The binder, an antibody Fv, covers a patch of strands and adjoining loops on Paim-1, an alpha-amylase inhibitor from Streptomyces olivaceoviridis.

Target: ASEPAPACVVMYESWRYTTAANNCADTVSVSVAYQDGATGPCATLPPGAVTTVGEGYLGEHGHPDHLALCPSS

Starting design: VH: QVQLVQSGAEVKKPGSSVKVSCKASGYTFDNFALSWVRQAPGQGLEWIGGILVDYGRTNYNAKFQGRVTITVDKSTTTAYMELSSLRSEDTAVYFCARDGDDPSADALDVWGQGTTVTVSS VL: DIQMTQSPSSLSASVGDRVTITCKASQSVYSFLAWYQQKPGKAPKFLIYADTIRASGVPDRFSGSGSGTDFTLTISSLQPEDFATYFCQQDNYTPDTFGQGTKLEIK

Computed backbone of the complex, before any changes:
């Protein structure tokens, strides 16, 4: 299993989108892990970035569980 | 050329229901969420609920839960909002609006022209 | 529900003035704040999203600033066509909520 994202990367869930906000000083790469075991694609976020990382909780995979680090190339 | 065109004005009695339509054109209907917002005369805007068009799954403001039904017909690219047990305070202009799919543009980017619903005895 | 409080409720200003409208959220809405312009009898028009980003076709005299709980819409040089009511909206928490509006009147 992938390592959880640092606490400074915050996940917001809504019915439409799952969003990650990078409040860390460094660039991080994260993916959303859903409660049904699915994972979203890897997104690379510079410091201060806010971006969609997957479907919201009314989507195919239901509620997200957490953000996980994904390998950067 | 992105358009949302709504059905015409309605005059209703208390206790009845109204169903407003919203015809979408100029974009891939299934790729966006769609919300309904109302505005009472001289008042601000109130979000009623929305639908993920592709999945047909709805999210309602708790204030309207139990009285509102939002549906879509993908074959005609049309959304519907039905509000039941109408009261005089439901008198408002009802708007449909496309919900953007960009998280940084998480806003209602295209609006229908509005449908006036008047509830009076 | 997140309360969005706009200030002022109404404002009179002259063509060419710089005007500032504020929007305060009852708790942080982070970067999920939008602004809309509405003229009488018309649907709202999308102006600003993600706190500061202008929608396509919006003149650069409109700017947004702020984050978290305190947000500002500024019109740097008021034009006659800017006479309207302006609304803020948060879309981070269900239900989506709007400010009560700020009516901008031209003196």
């Amino acid at each position: 299993a992938s390592e959880p994202a640092p606490a400074c990367v915050v996940m917001y869930e809504s019915w439409r989108y799952t969003t990650a906000a990078n409040n860390c000083a460094d660039t991080v790469s994260v993916s959303v892990a859903y409660q049904d075991g699915a994972t979203g694609p890897c997104a690379t976020l510079p410091p201060g970035a806010v971006t969609t990382v997957g479907e919201g909780y009314l989507g195919e995979h239901g509620h997200p569980d957490h953000l996980a680090l994904c390998p950067s190339s | 050329q992105v358009q949302l065109v709504q059905s015409g004005a309605e005059v209703k009695k208390p206790g009845s229901s109204v169903k407003v339509s919203c015809k979408a054109s100029g974009y891939t209907f299934d790729n966006f969420a769609l919300s309904w917002v109302r505005q009472a005369p001289g008042q601000g805007l109130e979000w009623i609920g929305g639908i993920l068009v592709d999945y047909g799954r709805t999210n309602y403001n708790a204030k309207f839960q139990g009285r509102v039904t939002i549906t879509v017909d993908k074959s005609t690219t049309t959304a519907y909002m039905e509000l039941s047990s109408l009261r005089s305070e439901d008198t408002a202009v009802y708007f449909c609006a496309r919900d953007g799919d960009d998280p940084s543009a998480d806003a209602l980017d295209v609006w229908g022209q509005g449908t006036t619903v008047t509830v009076s005895s | 529900d997140i309360q969005m409080t706009q200030s002022p409720s109404s404002l009179s200003a002259s063509v060419g003035d710089r005007v500032t409208i504020t929007c305060k959220a009852s708790q942080s809405v982070y970067s999920f704040l939008a602004w809309y312009q509405q003229k009488p009898g018309k649907a709202p028009k999308f102006l600003i999203y993600a706190d500061t980003i202008r929608a396509s076709g919006v003149p650069d005299r409109f700017s947004g600033s702020g984050s978290g709980t305190d947000f500002t819409l500024t019109i740097s040089s008021l034009q006659p066509e800017d006479f309207a009511t302006y609304f803020c909206q948060q879309d981070n928490y269900t239900p989506d909520t709007f400010g009560q509006g700020t009516k901008l009147e031209i003196k």

The target's strands present Y12, Y17 and T52, and its loops present W15, R16 and Y57. Binder residues are marked heavy or light, and numbering is sequential along each chain. All structures and binding changes here come from computational prediction, with nothing measured in the lab.

## Mutant 1

Problem: How does heavy D101M, in CDR-H3, affect the starting design?

Solution: It is predicted to be harmless. The aspartate only grazes target Y17, and the methionine cannot be placed reliably. The start remains the working design.

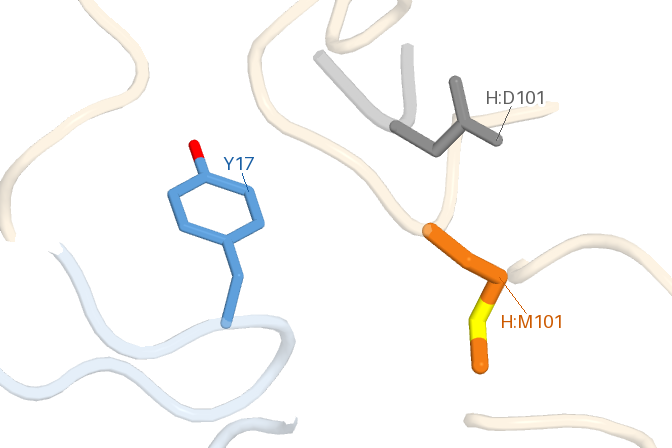
Heavy D101M near target Y17, with the old side chain gray, the new one orange and the target blue. Only one of the repeated predictions is pictured each time, with dashes for its possible hydrogen bonds; the text follows the consensus of the predictions, so the two can differ.

## Mutant 2

Problem: What does heavy D106F do in the same loop?

Solution: The edit is predicted to be neutral and is not kept. Both side chains rest against target Y17. Heavy A105 gains contact with Y17 while heavy P103 loses target T52, perhaps an even trade.

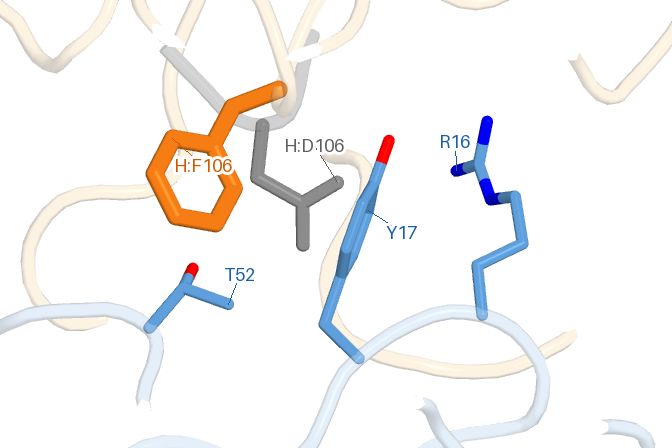
Heavy D106F with target R16, Y17 and T52.

## Mutant 3

Problem: How do light N92L and T94D fare together in CDR-L3?

Solution: They are predicted to be very helpful, and both enter the working design. The old residues hardly reach the target. Light L92 now lies against target Y12 and T19, while light D94 meets target S14 and hydrogen-bonds to Y57 and the W15 backbone. These gains apparently outweigh the loss of salt bridges from light D91 and D96 to target R16, though this mutant cannot divide the credit.

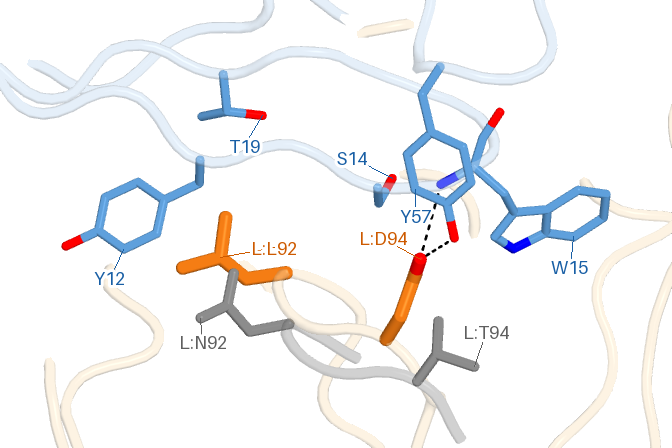
Light N92L and T94D with target Y12, S14, W15, T19 and Y57.

## Mutant 4

Problem: What follows from heavy A33Y, in CDR-H1?

Solution: It is predicted to be harmful and is dropped. Tyrosine keeps alanine's contacts with target W15 and R16 and adds a hydrogen bond to the R16 backbone. However, heavy L52 loses target W15 and heavy Y55 loses target G59, suggesting that the ring crowds its neighbours.

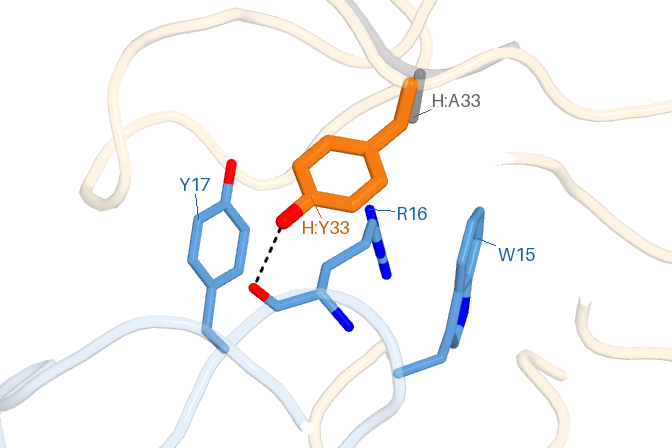
Heavy A33Y with target W15, R16 and Y17.

## Mutant 5

Problem: Light D94N turns an acid into an amide. What happens?

Solution: The edit is predicted to be very harmful, so aspartate stays. Despite its similar size, asparagine loses the hydrogen bonds to target Y57 and the W15 backbone. This site probably needs the carboxylate, a stronger hydrogen-bond acceptor.

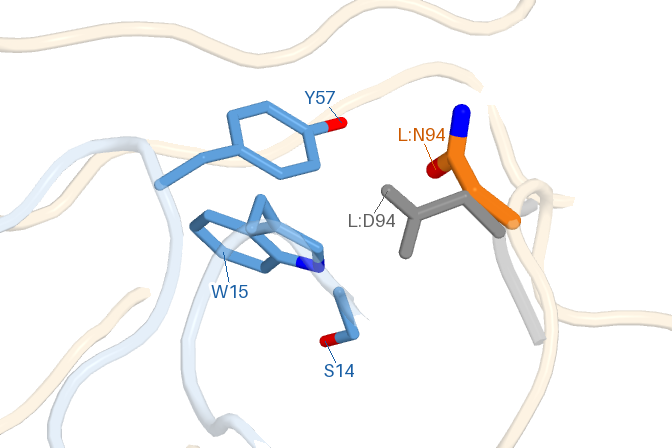
Light D94N with target S14, W15 and Y57.

## Mutant 6

Problem: What is the effect of light F32I, in CDR-L1?

Solution: Predicted to be slightly helpful, it joins the working design. Phenylalanine touches target T19 and V50, whereas isoleucine keeps only V50. The smaller side chain may fit more easily, but the contacts do not explain the gain.

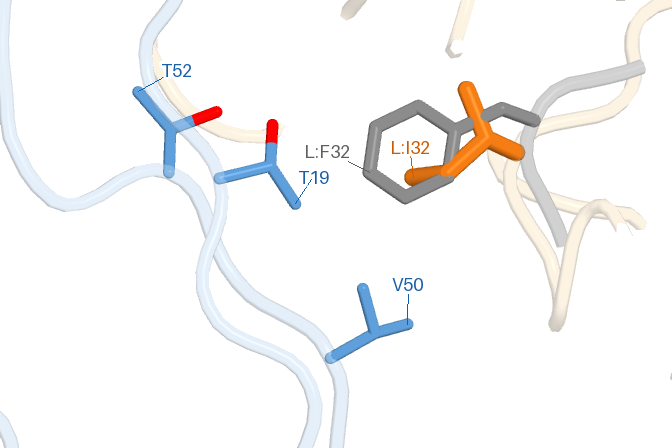
Light F32I with target T19, V50 and T52.

## Mutant 7

Problem: How does light Y30E, also in CDR-L1, fare?

Solution: It is predicted to be harmful and is set aside. Tyrosine lies across target Y12, A21, N23 and V50, hydrogen-bonding to Y12 and N23. Glutamate loses N23, and its charge probably suits the nonpolar A21 and V50 less well.

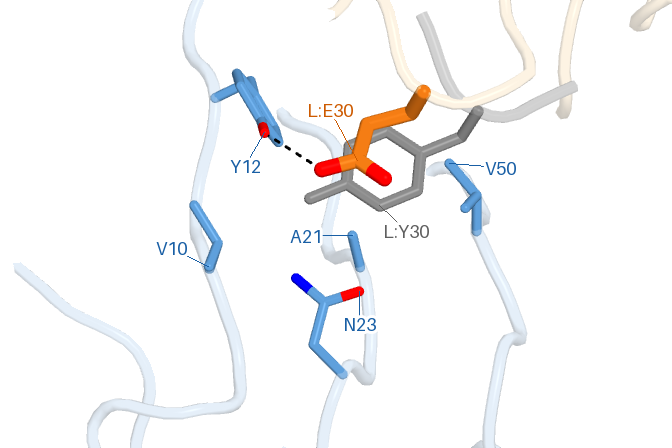
Light Y30E with target Y12, A21, N23 and V50.

## Mutant 8

Problem: What if light Y30E comes with light Y93F, in CDR-L3?

Solution: The pair is predicted to be harmless, but neither edit is kept. Light E30 again misses target N23, and either ring at light 93 touches target Y12. Light Y93F seems to offset the glutamate's cost, for reasons its contacts do not reveal.

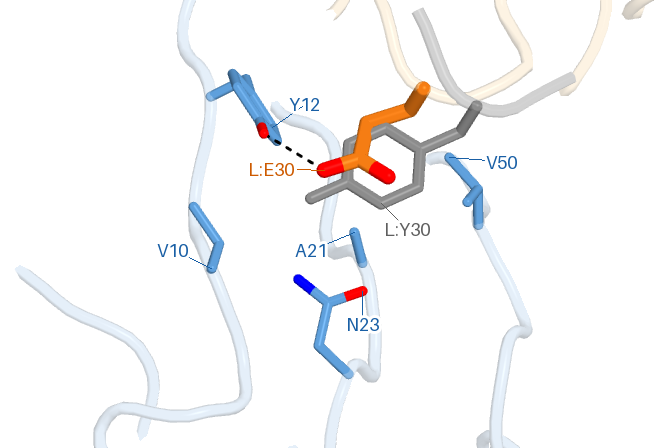
Light Y30E in the paired mutant, with target Y12, A21, N23 and V50.

## Mutant 9

Problem: What does heavy D106W do in CDR-H3?

Solution: This edit is predicted to be slightly helpful and is carried forward. Aspartate touches only target Y17, while tryptophan also covers T51 and T52. Its double ring probably spans strand surface that phenylalanine cannot reach.

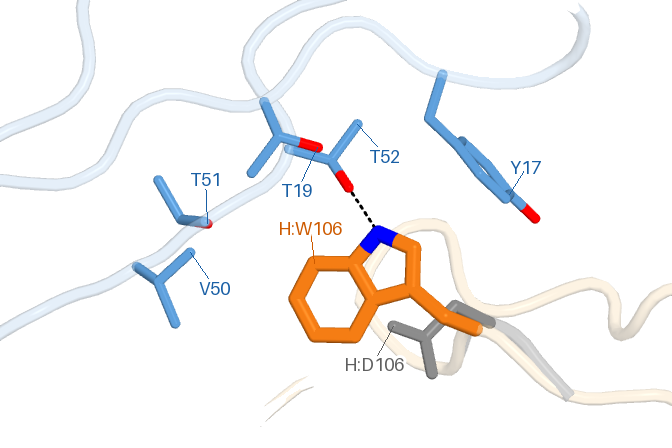
Heavy D106W with target Y17, T51 and T52.

## Mutant 10

Problem: How does heavy D101S combine with light Y30E?

Solution: Together they are predicted to be very harmful, and both are dropped. Heavy 101, previously without a stable contact, now meets target Y17 and T52. But the binder shifts: light E30 retains only target Y12, and heavy W106 leaves target T51 and T52. The shift may explain the loss, although the serine is not tested alone.

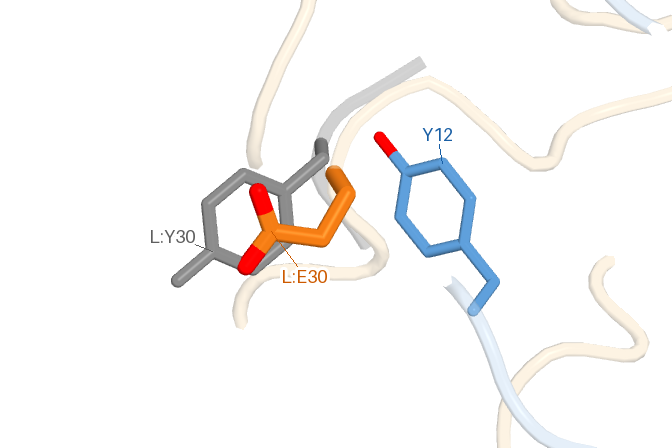
Light Y30E with target Y12, the old binder overlaid on the new pose.

## Mutant 11

Problem: With heavy W106 in place, what does light Y30E do alone?

Solution: It is again predicted to be harmful, so tyrosine stays. Heavy W106 gains target V50, but this apparently cannot repay the loss of the light 30 ring and its hydrogen bond to target N23.

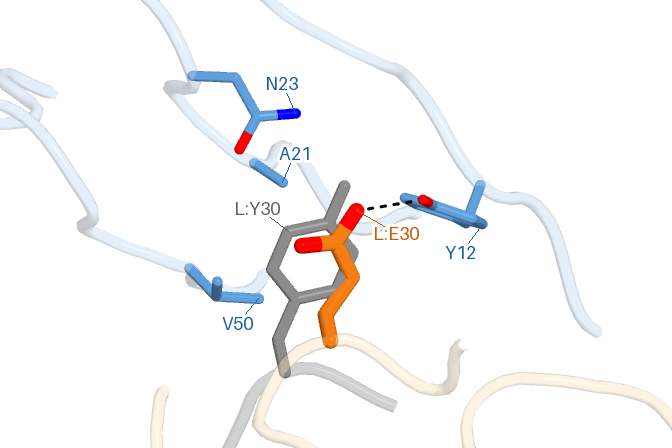
Light Y30E beside target Y12, A21, N23 and V50.

## Mutant 12

Problem: What comes of heavy W106V?

Solution: Valine is predicted to be harmful and is not adopted. It keeps target Y17 but gives up T51 and T52, supporting the idea that reach matters more here than nonpolar character alone.

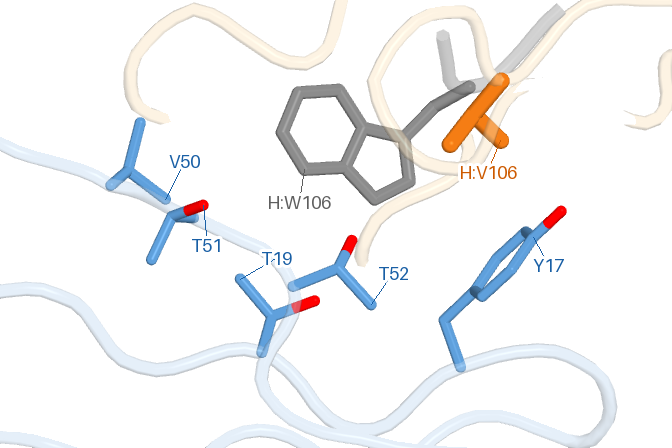
Heavy W106V with target Y17, T51 and T52.

## Mutant 13

Problem: How does the working design respond to heavy P103E, in CDR-H3?

Solution: The edit is predicted to be harmless and is left out. Proline's backbone hydrogen-bonds to target T52, whereas glutamate finds no lasting partner. That bond may be dispensable, or offset by a new one from the heavy G100 backbone to target R16.

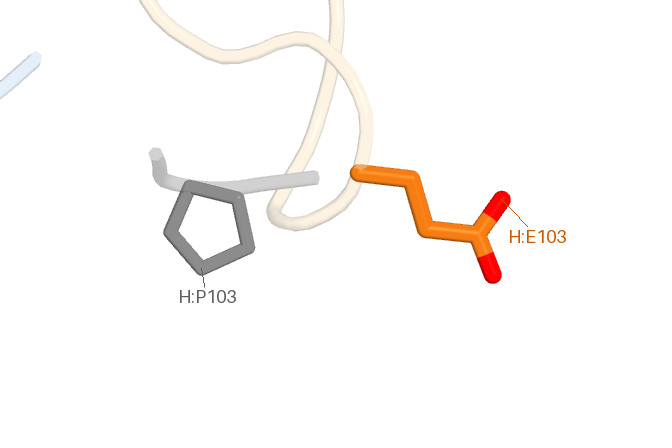
Heavy P103E, with the old binder overlaid on the new pose and no target residue near enough to draw.

## Mutant 14

Problem: What does heavy I51W do in CDR-H2?

Solution: It is predicted to be harmful, with some doubt, and isoleucine stays. Either residue only brushes target W15, so the contacts offer no explanation.

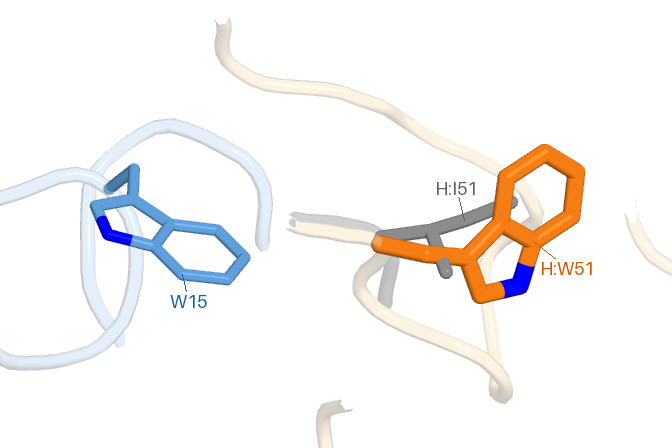
Heavy I51W with target W15.

## Mutant 15

Problem: How does light Y30D fare?

Solution: Aspartate is predicted to be very harmful and is discarded. It keeps tyrosine's hydrogen bond to target Y12 but loses A21, N23 and V50, while light L92 loses target T19. Being shorter than glutamate, it covers less of this patch, which may explain the larger cost.

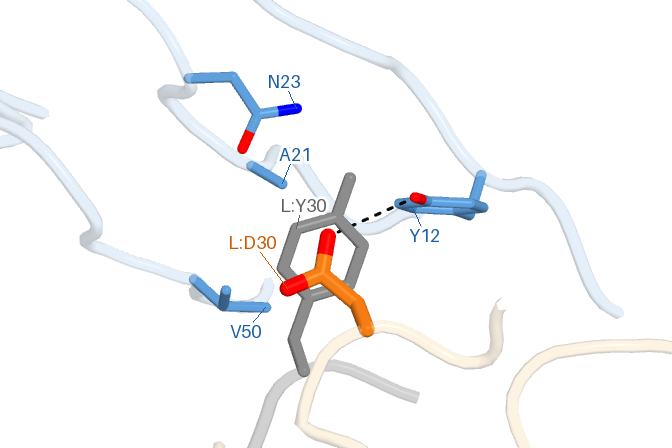
Light Y30D with target Y12, A21, N23 and V50.

## Mutant 16

Problem: What is the effect of heavy D102F, in CDR-H3?

Solution: Predicted to be neutral, it is not kept. Aspartate skims target Y17, whereas phenylalanine settles against target T52. An added contact need not improve predicted binding.

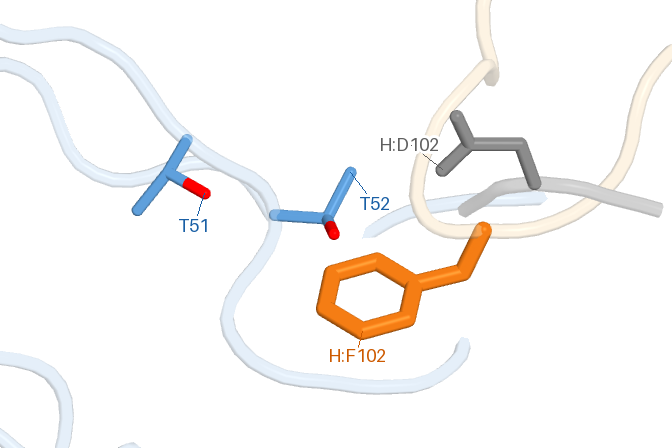
Heavy D102F with target T51 and T52.

## Mutant 17

Problem: Heavy D99E lengthens an acid in CDR-H3. What results?

Solution: It is predicted to be harmless, and the working design is unchanged. Both acids form a salt bridge with target R16 and a hydrogen bond to Y17, so the site seems to accept either length.

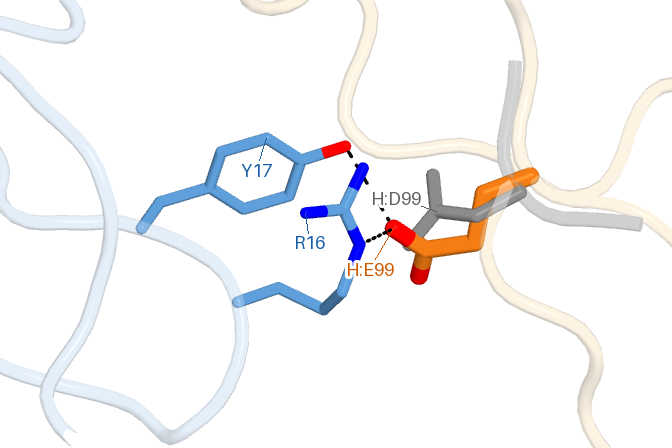
Heavy D99E with target R16 and Y17.

## The resulting design

The best design carries light F32I, N92L and T94D with heavy D106W. It is predicted to bind far better than the start, with moderate confidence in the modelled interface.

Final design: VH: QVQLVQSGAEVKKPGSSVKVSCKASGYTFDNFALSWVRQAPGQGLEWIGGILVDYGRTNYNAKFQGRVTITVDKSTTTAYMELSSLRSEDTAVYFCARDGDDPSAWALDVWGQGTTVTVSS VL: DIQMTQSPSSLSASVGDRVTITCKASQSVYSILAWYQQKPGKAPKFLIYADTIRASGVPDRFSGSGSGTDFTLTISSLQPEDFATYFCQQDLYDPDTFGQGTKLEIK

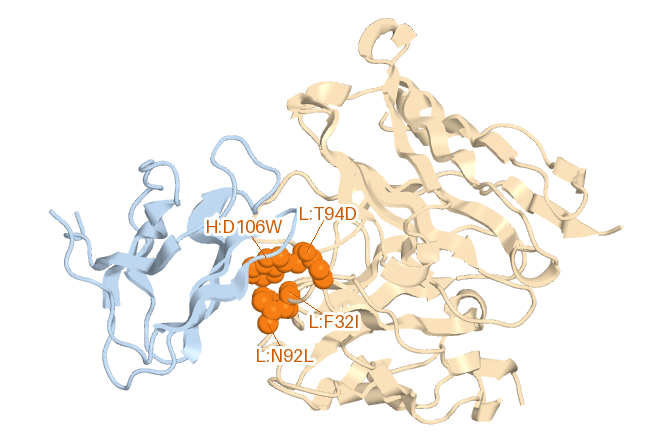
The final complex, with the target pale blue, the binder pale orange and the changed side chains as orange spheres.

## What this target wants

The predictions most clearly favor aspartate at light 94, bonding to target Y57 and the W15 backbone, and tyrosine at light 30, covering target Y12, A21, N23 and V50. They more mildly favor tryptophan at heavy 106, spanning target Y17, T51 and T52, and isoleucine at light 32, beside target V50. Leucine at light 92 fits against target Y12 and T19, though its own contribution is untested.

Around target W15 and R16, the predictions favor the small alanine at heavy 33 and accept either acid at heavy 99. Single edits at heavy 101 to 103 make little difference. The predictions argue against asparagine at light 94, a lone change to an acid at light 30, tyrosine at heavy 33, valine at heavy 106 and probably tryptophan at heavy 51.